# Side-chain replacements in a minibinder against ribosomal protein bL9

The target is bL9, a protein of the large ribosomal subunit, from *Nitrosospira multiformis*.

Target sequence: MQIILMEKVVNLGQLGDVVKVKNGYARNFLIPQGKAKRATQAAVAEFESKRAELEKTQADILAAAQARAAKLEGLMLQVTQKAGVDGKLFGSVTNADIEDALKAQGFEVERSMIRMPQGSLKQVGDHPVTIVLHTDVAAHIIVSVLGESVS

Starting binder, 94 residues: SEQEKAEKKLAKELEKKLEKIDRLVKEYGVEDAFDFVMEVAEEYVFLLGQNAIVSDEFTKRAFEKFMKKLKKLYGKDKEFQKKERFWRRVLSDQ

In silico complex, binder last:
């Protein structure tokens, strides 16, 4: 199915791009969510009449995400966990634990925004973690896991 | 053919996601890996839906292979079952 994108979609294209995708992906995901429309002559013409408004809306969303990312960039987030003398955690630090720590410091970050490419953290020390706020906007934080002795 | 080349390229990308799931489950266990595995699964499904040039046969085969793997890990999980129903709709040719 040929579609026109109503916003940027990762690995697919930019606002206003006409691309071809599998029928179900368009009909059951992109179109119902307002991310695309069928690339009919009428839909392309409607897009062009609303281009400036759509571009402004997407620019405002991007700018808000960039502002949030700027507040997070380079943040040193401390998380205390029980650990052995070798620095191995008795449990792990998950994206849920990082979400809780960020919210405790007043940052509005959802668990789904937290990217941990190697999974949960199992050792003390400094770990780079990425917070994805928008398709094109990410903040890079350091999660500093501090060891706490068990008594 | 161009379709065959696209299928081979996509198969490599899809295999990397299967390997990532294996690493996540091995390192953190089935229960703790769930959210990370679901993120990888969504990426897998979306890659299939975005590649119009690959055959419907290839797409169906790759999807069912992936679902067979996830069902072994999470087949009785209600949230997984809900996600599987959604992903099947996303890749249907309706």
């Amino acid at each position: 199915m040929q579609i026109i994108l109503m916003e940027k979609v990762v690995n697919l294209g930019q606002l206003g791009d006409v691309v071809k995708v599998k029928n179900g992906y368009a009909r059951n995901f992109l179109i119902p969510q307002g991310k695309a429309k069928r690339a009919t002559q009428a839909a392309v013409a409607e897009f062009e009449s609303k281009r400036a408004e759509l571009e402004k809306t997407q620019a405002d969303i991007l700018a808000a995400a960039q502002a949030r990312a700027a507040k997070l960039e380079g943040l040193m987030l401390q998380v205390t966990q029980k650990a052995g003398v070798d620095g191995k955690l008795f449990g792990s630090v998950t994206n849920a634990d990082i979400e809780d720590a960020l919210k405790a410091q007043g940052f509005e970050v959802e668990r789904s925004m937290i990217r941990m490419p190697q999974g949960s953290l199992k050792q003390v020390g400094d770990h780079p973690v990425t917070i994805v706020l928008h398709t094109d906007v990410a903040a890079h934080i350091i999660v500093s896991v501090l060891g706490e002795s068990v008594s | 053919s161009e379709q065959e080349k696209a299928e081979k390229k996509l198969a490599k990308e899809l295999e990397k996601k299967l390997e990532k799931i294996d690493r996540l489950v091995k390192e953190y266990g089935v229960e703790d890996a769930f959210d990370f595995v679901m993120e990888v699964a969504e990426e897998y499904v979306f890659l299939l839906g975005q590649n119009a040039i690959v055959s419907d046969e290839f797409t169906k085969r790759a999807f069912e292979k992936f679902m067979k793997k996830l069902k072994k890990l999470y087949g009785k999980d209600k949230e997984f079952q809900k996600k599987e129903r959604f992903w099947r709709r996303v890749l249907s040719d309706q």

The site spans two regions of the target. The N-terminal region presents Lys22, Asn28 and the aromatic rings of Tyr25 and Phe29. The C-terminal region includes Asn95 and the stretch from Arg111 to Lys122, much of it loop.

All structures and binding effects described here are computed, and none is measured. Each trial makes a replacement in the best design so far, called the template, and is judged against it.

## The binder's C-terminal end and central loop region

Trial 1 makes Gln94Thr at the binder's last residue, where the glutamine only grazes target Arg27 and Asn28. The replacement seems to leave predicted affinity intact. The threonine forms a backbone hydrogen bond to target Asn28, which may count for little at a chain end. The starting design remains the template.

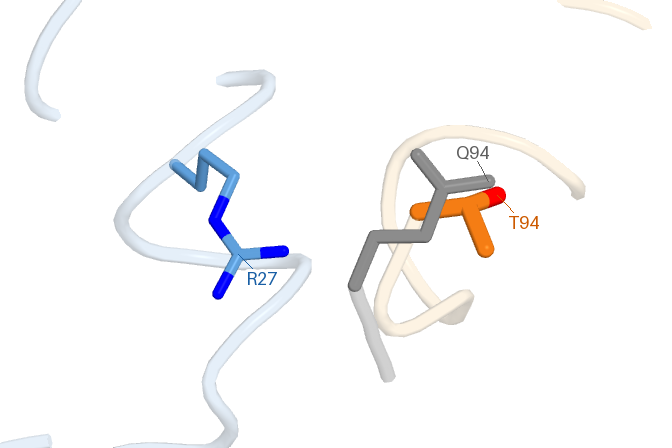
Gln94Thr near target Arg27, with the old side chain in gray, the new one in orange and the target in blue. Throughout, dashed lines are the polar contacts of just the one model drawn; some don't hold up in repeat predictions, and the text doesn't count them.

Trial 2 introduces Ala52Glu in the central loop, between binder helices 2 and 3, where alanine rests against target Lys20 and Val21. The binder is predicted to hold the target about as tightly as before. Glutamate keeps both contacts, while binder Tyr28 loses its packing against target Ser120. No salt bridge to Lys20 appears, which may be why the charge adds nothing. Alanine is retained.

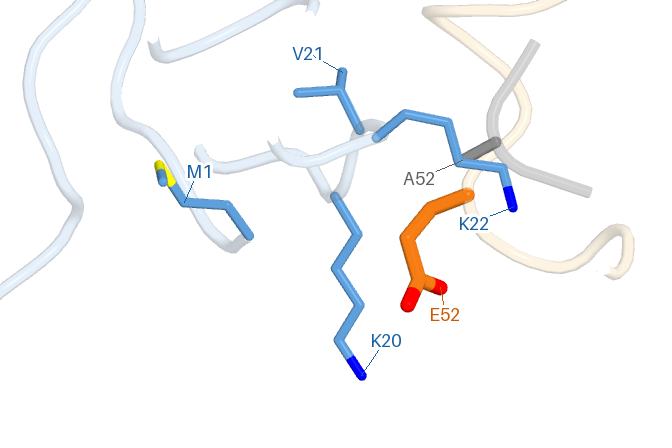
Ala52Glu with target Met1, Lys20, Val21 and Lys22.

Trial 3 tests Arg89Gln in helix 4, where arginine lies against target Asn28 and makes a backbone hydrogen bond to it. The replacement appears to have no effect on computed binding. Glutamine preserves both interactions, suggesting that neither needs the positive charge. Elsewhere, binder Tyr28 gains a backbone hydrogen bond to target Lys122, and binder Phe36 meets target Gly119. The template is unchanged.

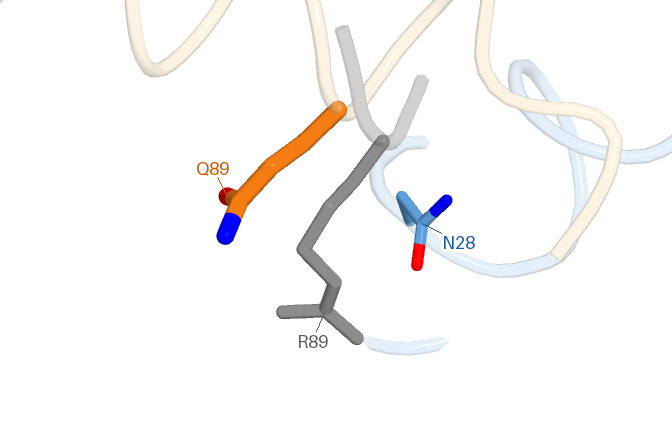
Arg89Gln beside target Asn28.

Trial 4 makes Ser92Thr in the binder's tail, where serine shares a main-chain hydrogen bond with target Gly24. Carrying this replacement, the binder is expected to perform much like the template. Threonine has no stable contact with the target, but binder Asp93 gains a salt bridge to target Arg27, possibly offsetting the loss. Serine stays.

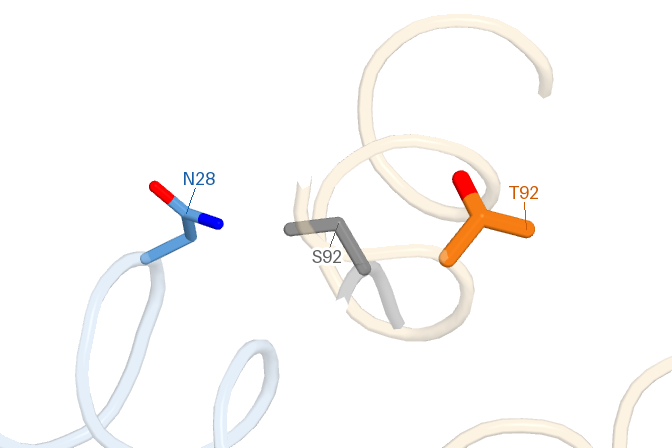
Binder Ser92Thr with target Asn28.

Trial 5 places Leu48Glu in helix 2, at a residue in marginal contact with target Lys22. Per the model, it probably does not alter affinity. Glutamate is equally peripheral. Elsewhere, binder Asp32 gains a salt bridge to target Lys122, binder Phe36 contacts target Gly119, and binder Thr59 hydrogen-bonds to target Lys22, while binder Asp35 loses its salt bridge to target Arg111. These shifts may roughly cancel, and the replacement is not kept.

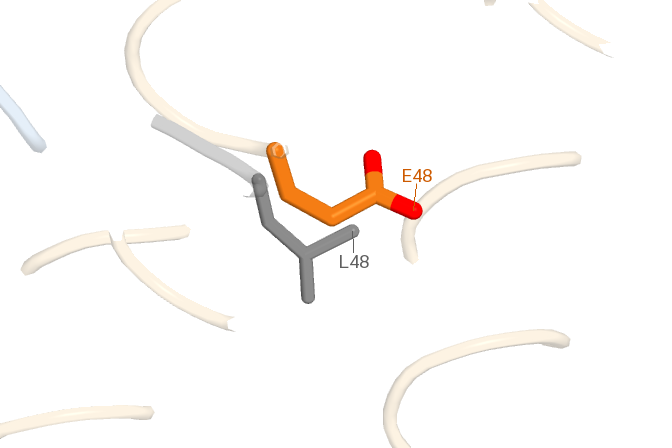
Leu48Glu, with no target residue near enough to be drawn.

## Helix 2 opposite target Arg115 and Met116

Trial 6 applies Glu39Ile to a helix 2 residue that forms a salt bridge with target Arg115. Its predicted effect is to raise affinity. Isoleucine makes only light contact with target Ser112 and Arg115, so the contacts do not readily explain the gain. One possibility is that the salt bridge repays too little of the cost of stripping water from its charges. The Glu39Ile variant becomes the template.

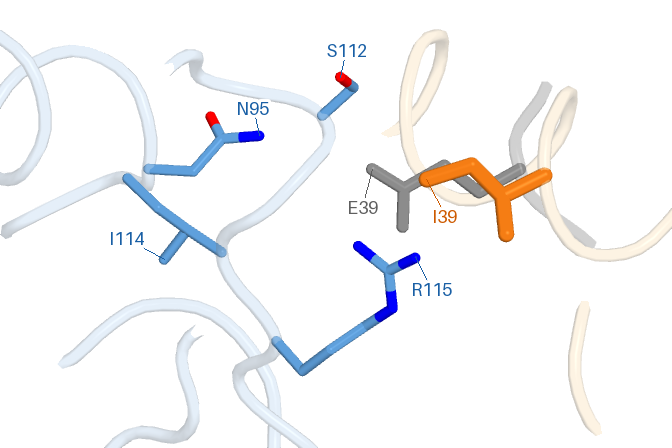
Glu39Ile with target Asn95, Ser112, Ile114 and Arg115.

Trial 7 makes Phe36Asn one helical turn away, where the ring packs against target Asn95 and Met116. The replacement seems to enhance modelled affinity. Asparagine sits loosely beside target Asn95, Met116, Gly119 and Ser120. A small amide may suit this surface, with its polar side chains and loop backbone, better than a hydrophobic ring does. The template now carries Glu39Ile + Phe36Asn.

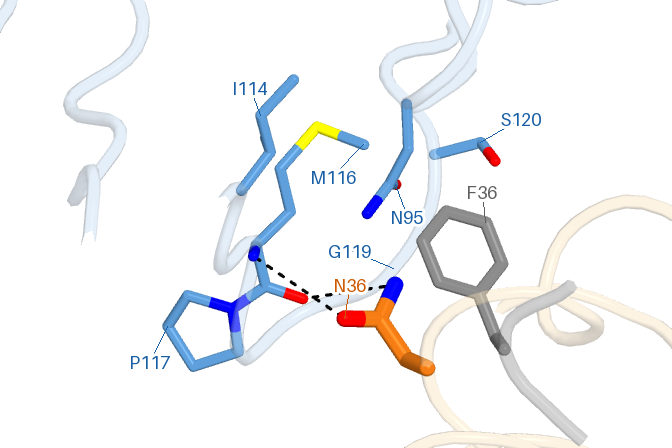
Phe36Asn with target Asn95, Ile114, Met116, Pro117, Gly119 and Ser120.

## The length of helix 2 and the binder's loops

Trial 8 tests Val54Met in the central loop, where valine makes a backbone hydrogen bond to target Lys22. In short, the predicted grip on the target is about the same. Methionine keeps the bond, as is reasonable for a main-chain interaction, and binder Thr59 now leans on target Lys22. Valine is retained.

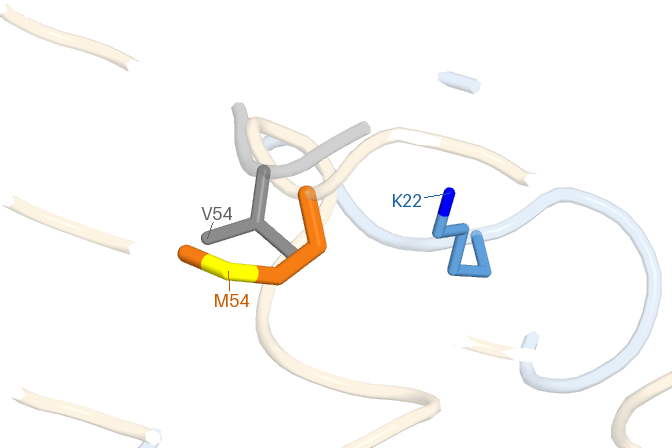
Val54Met beside target Lys22.

Trial 9 introduces Phe46Ile in helix 2, where phenylalanine lies against target Tyr25 and Phe29. This appears to make no difference to predicted binding. Isoleucine contacts both rings, suggesting that an aliphatic side chain can serve here too. Binder Val90 gains contact with target Phe29, while binder Ser92 loses its main-chain bond to target Gly24. The template stands.

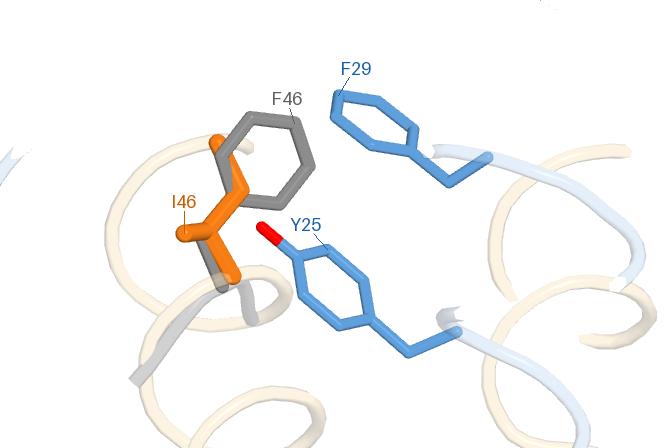
Phe46Ile with target Tyr25 and Phe29.

Trial 10 reverses a charge in helix 2 with Asp32Lys, at a residue that hydrogen-bonds to target Ser92. With lysine, the binder is predicted to be about as strong as the template. The hydrogen bond gives way to packing against target Thr94, perhaps an even exchange. Aspartate stays.

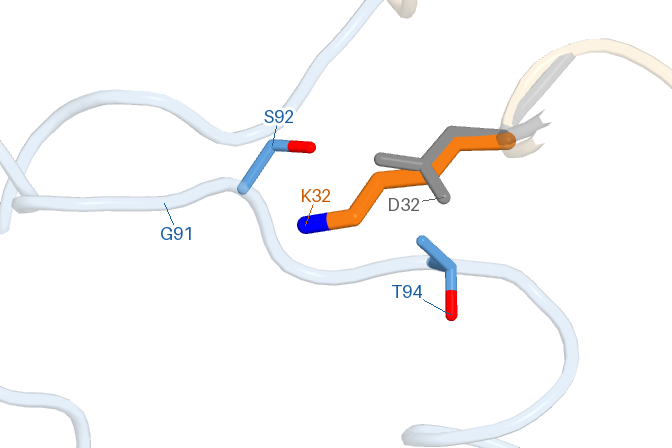
Asp32Lys with target Gly91, Ser92 and Thr94, the old binder superimposed on the new pose.

Trial 11 returns to Ala52Glu, now on the Glu39Ile + Phe36Asn template, where alanine still contacts target Lys20 and Val21. According to the model, affinity is probably unaltered. Glutamate packs against the same strand residues, so the position seems to accommodate a longer side chain without profiting from it. The replacement is set aside.

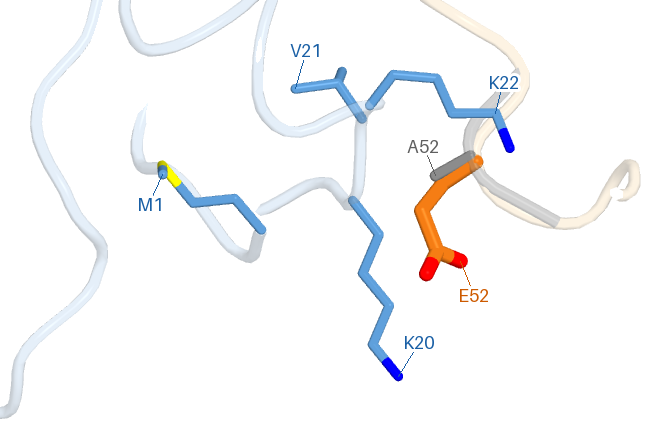
Ala52Glu with target Met1, Lys20, Val21 and Lys22.

Trial 12 makes Asn36Ile, replacing the asparagine that lightly touches target Asn95, Met116, Gly119 and Ser120. The computed result is a large drop in affinity. Isoleucine packs against target Met116, as phenylalanine does, yet both rank below asparagine. A plausible inference is that hydrophobic side chains here cover polar target groups without offering them a hydrogen-bond partner. Asparagine remains in the template.

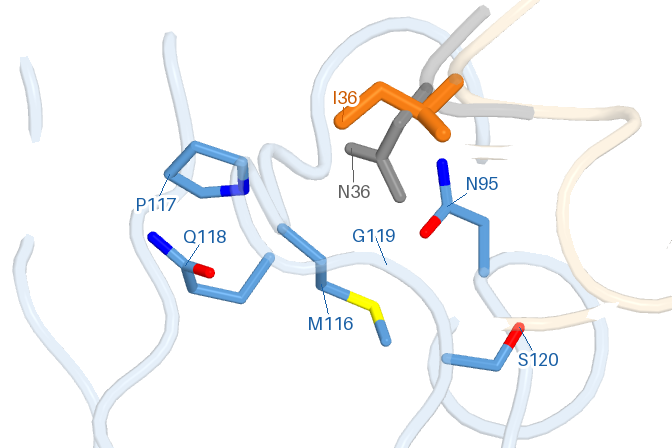
Asn36Ile with target Asn95 and Met116 through Ser120.

Trial 13 tests Asn51Gln at a central loop residue that just brushes target Lys22. Predicted affinity seems to be left intact. The longer amide is no more engaged with Lys22, which probably accounts for the result, and it is not carried forward.

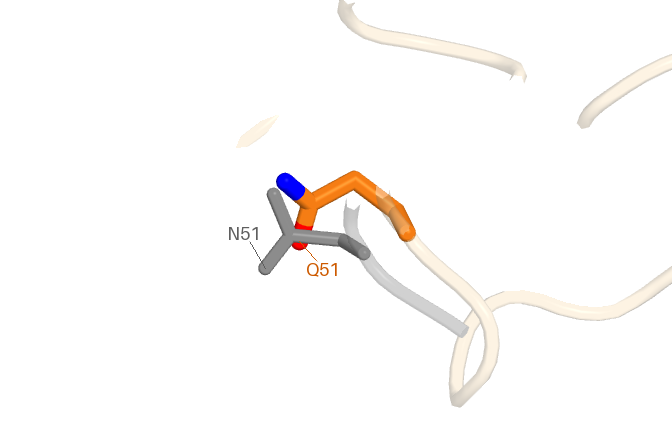
Asn51Gln, with no target residue within drawing distance.

Trial 14 makes Asp93Glu in the binder's tail, where aspartate has faint contact with target Asn23 and Arg27. Put simply, the binder is expected to attach as it did before. Glutamate skims those residues and target Lys22, so the same charge on a longer side chain apparently finds no firm partner. The template is unchanged.

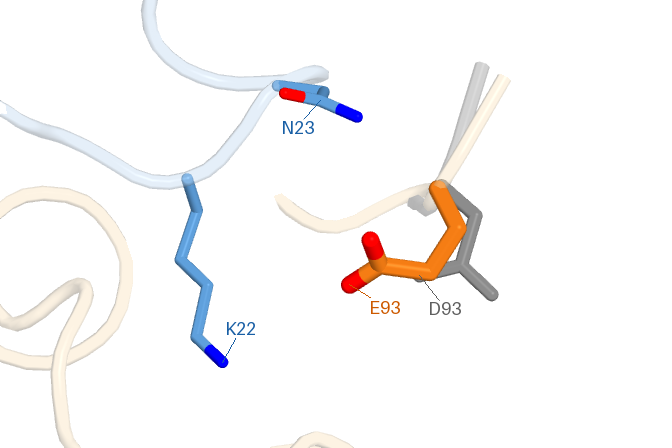
Asp93Glu with target Lys22 and Asn23.

Trial 15 introduces Gln50Tyr at the end of helix 2. Glutamine hydrogen-bonds to target Tyr25 and the backbone of target Val10, and packs against target Leu12 and Tyr25. The replacement appears to impair predicted binding. Tyrosine lies against target Asn11, Leu12 and Tyr25, and binder Val90 gains contact with target Phe29, but the glutamine's hydrogen bonds are gone. The added packing probably cannot make up for them, and glutamine is kept.

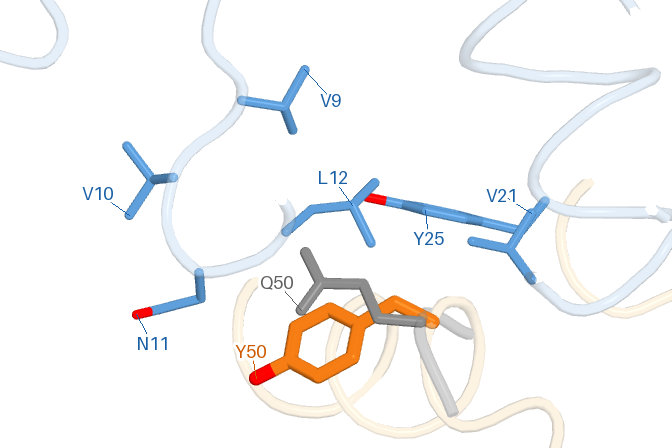
Gln50Tyr with target Val9 through Leu12, Val21 and Tyr25.

## Helix 1 and the target loop around Ser120

Trial 16 makes Tyr28Asp in helix 1. In the template, tyrosine hydrogen-bonds to the backbone of target Gln118 and rests on target Gly119. Carrying aspartate, the design is predicted to be a far stronger binder. Asp28 packs against target Gly119 and Ser120, hydrogen-bonds to both the backbone and side chain of Ser120, and forms a salt bridge with target Lys122. Binder Lys20 also gains contact with target Pro117. The short carboxylate probably suits this loop because it can accept hydrogen bonds while pairing with the nearby positive charge. The replacement is adopted.

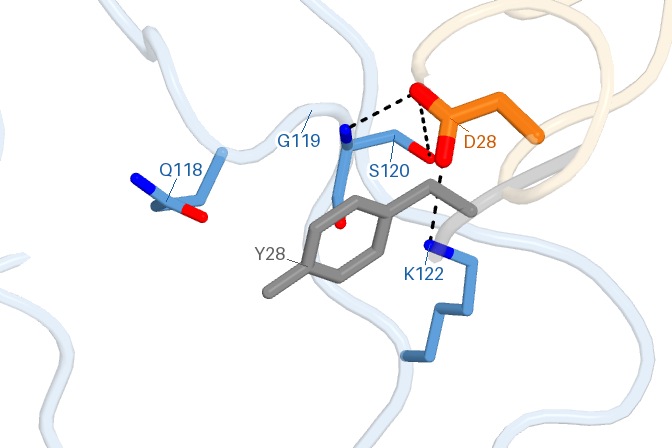
Tyr28Asp with target Gln118, Gly119, Ser120 and Lys122.

## The interface as a whole

The best design carries Tyr28Asp + Phe36Asn + Glu39Ile. It is predicted to bind far better than the starting design, and its interface is modelled with confidence.

Final sequence: SEQEKAEKKLAKELEKKLEKIDRLVKEDGVEDAFDNVMIVAEEYVFLLGQNAIVSDEFTKRAFEKFMKKLKKLYGKDKEFQKKERFWRRVLSDQ

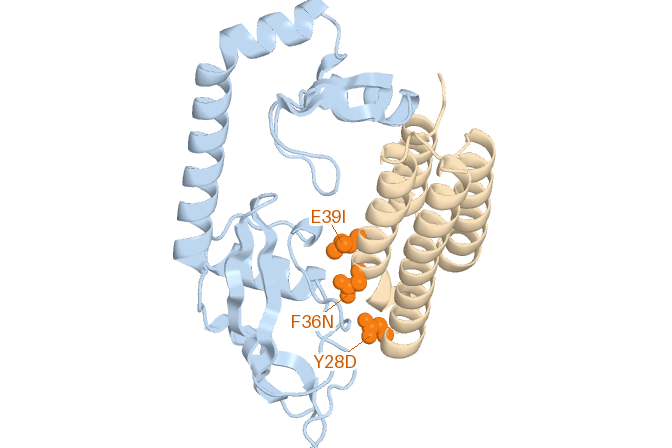
The final complex, with the target in pale blue, the binder in pale orange and the side chains that differ from the start as orange spheres.

Opposite the target's C-terminal region, the predictions favor a short acidic side chain at binder position 28, within reach of target Ser120 and Lys122. At position 36 they favor a small polar amide, and in the final model Asn36 hydrogen-bonds to target Asn95. At position 39 they prefer isoleucine, which in that model packs against target Arg115, to a salt-bridging glutamate. Binder Asp35 and Glu79 also pair with target Arg111, although neither is varied.

Opposite the N-terminal region, the predictions favor keeping binder Gln50, whose amide bonds to target Val10 and Tyr25. Either phenylalanine or isoleucine at position 46 supplies hydrophobic contact with target Tyr25 and Phe29. Backbone hydrogen bonds from binder Gly49, Val54, Arg89 and Val90 line this region, along with a salt bridge from binder Asp56 to target Lys22. The replacements tried at binder positions 32, 48, 51, 52, 54, 89 and 92 to 94 leave predicted binding about the same.

The predictions argue against large hydrophobic side chains at position 36 and against tyrosine at positions 28 and 50. At these positions, they favor a polar side chain matched to the target's hydrogen-bonding groups over added bulk.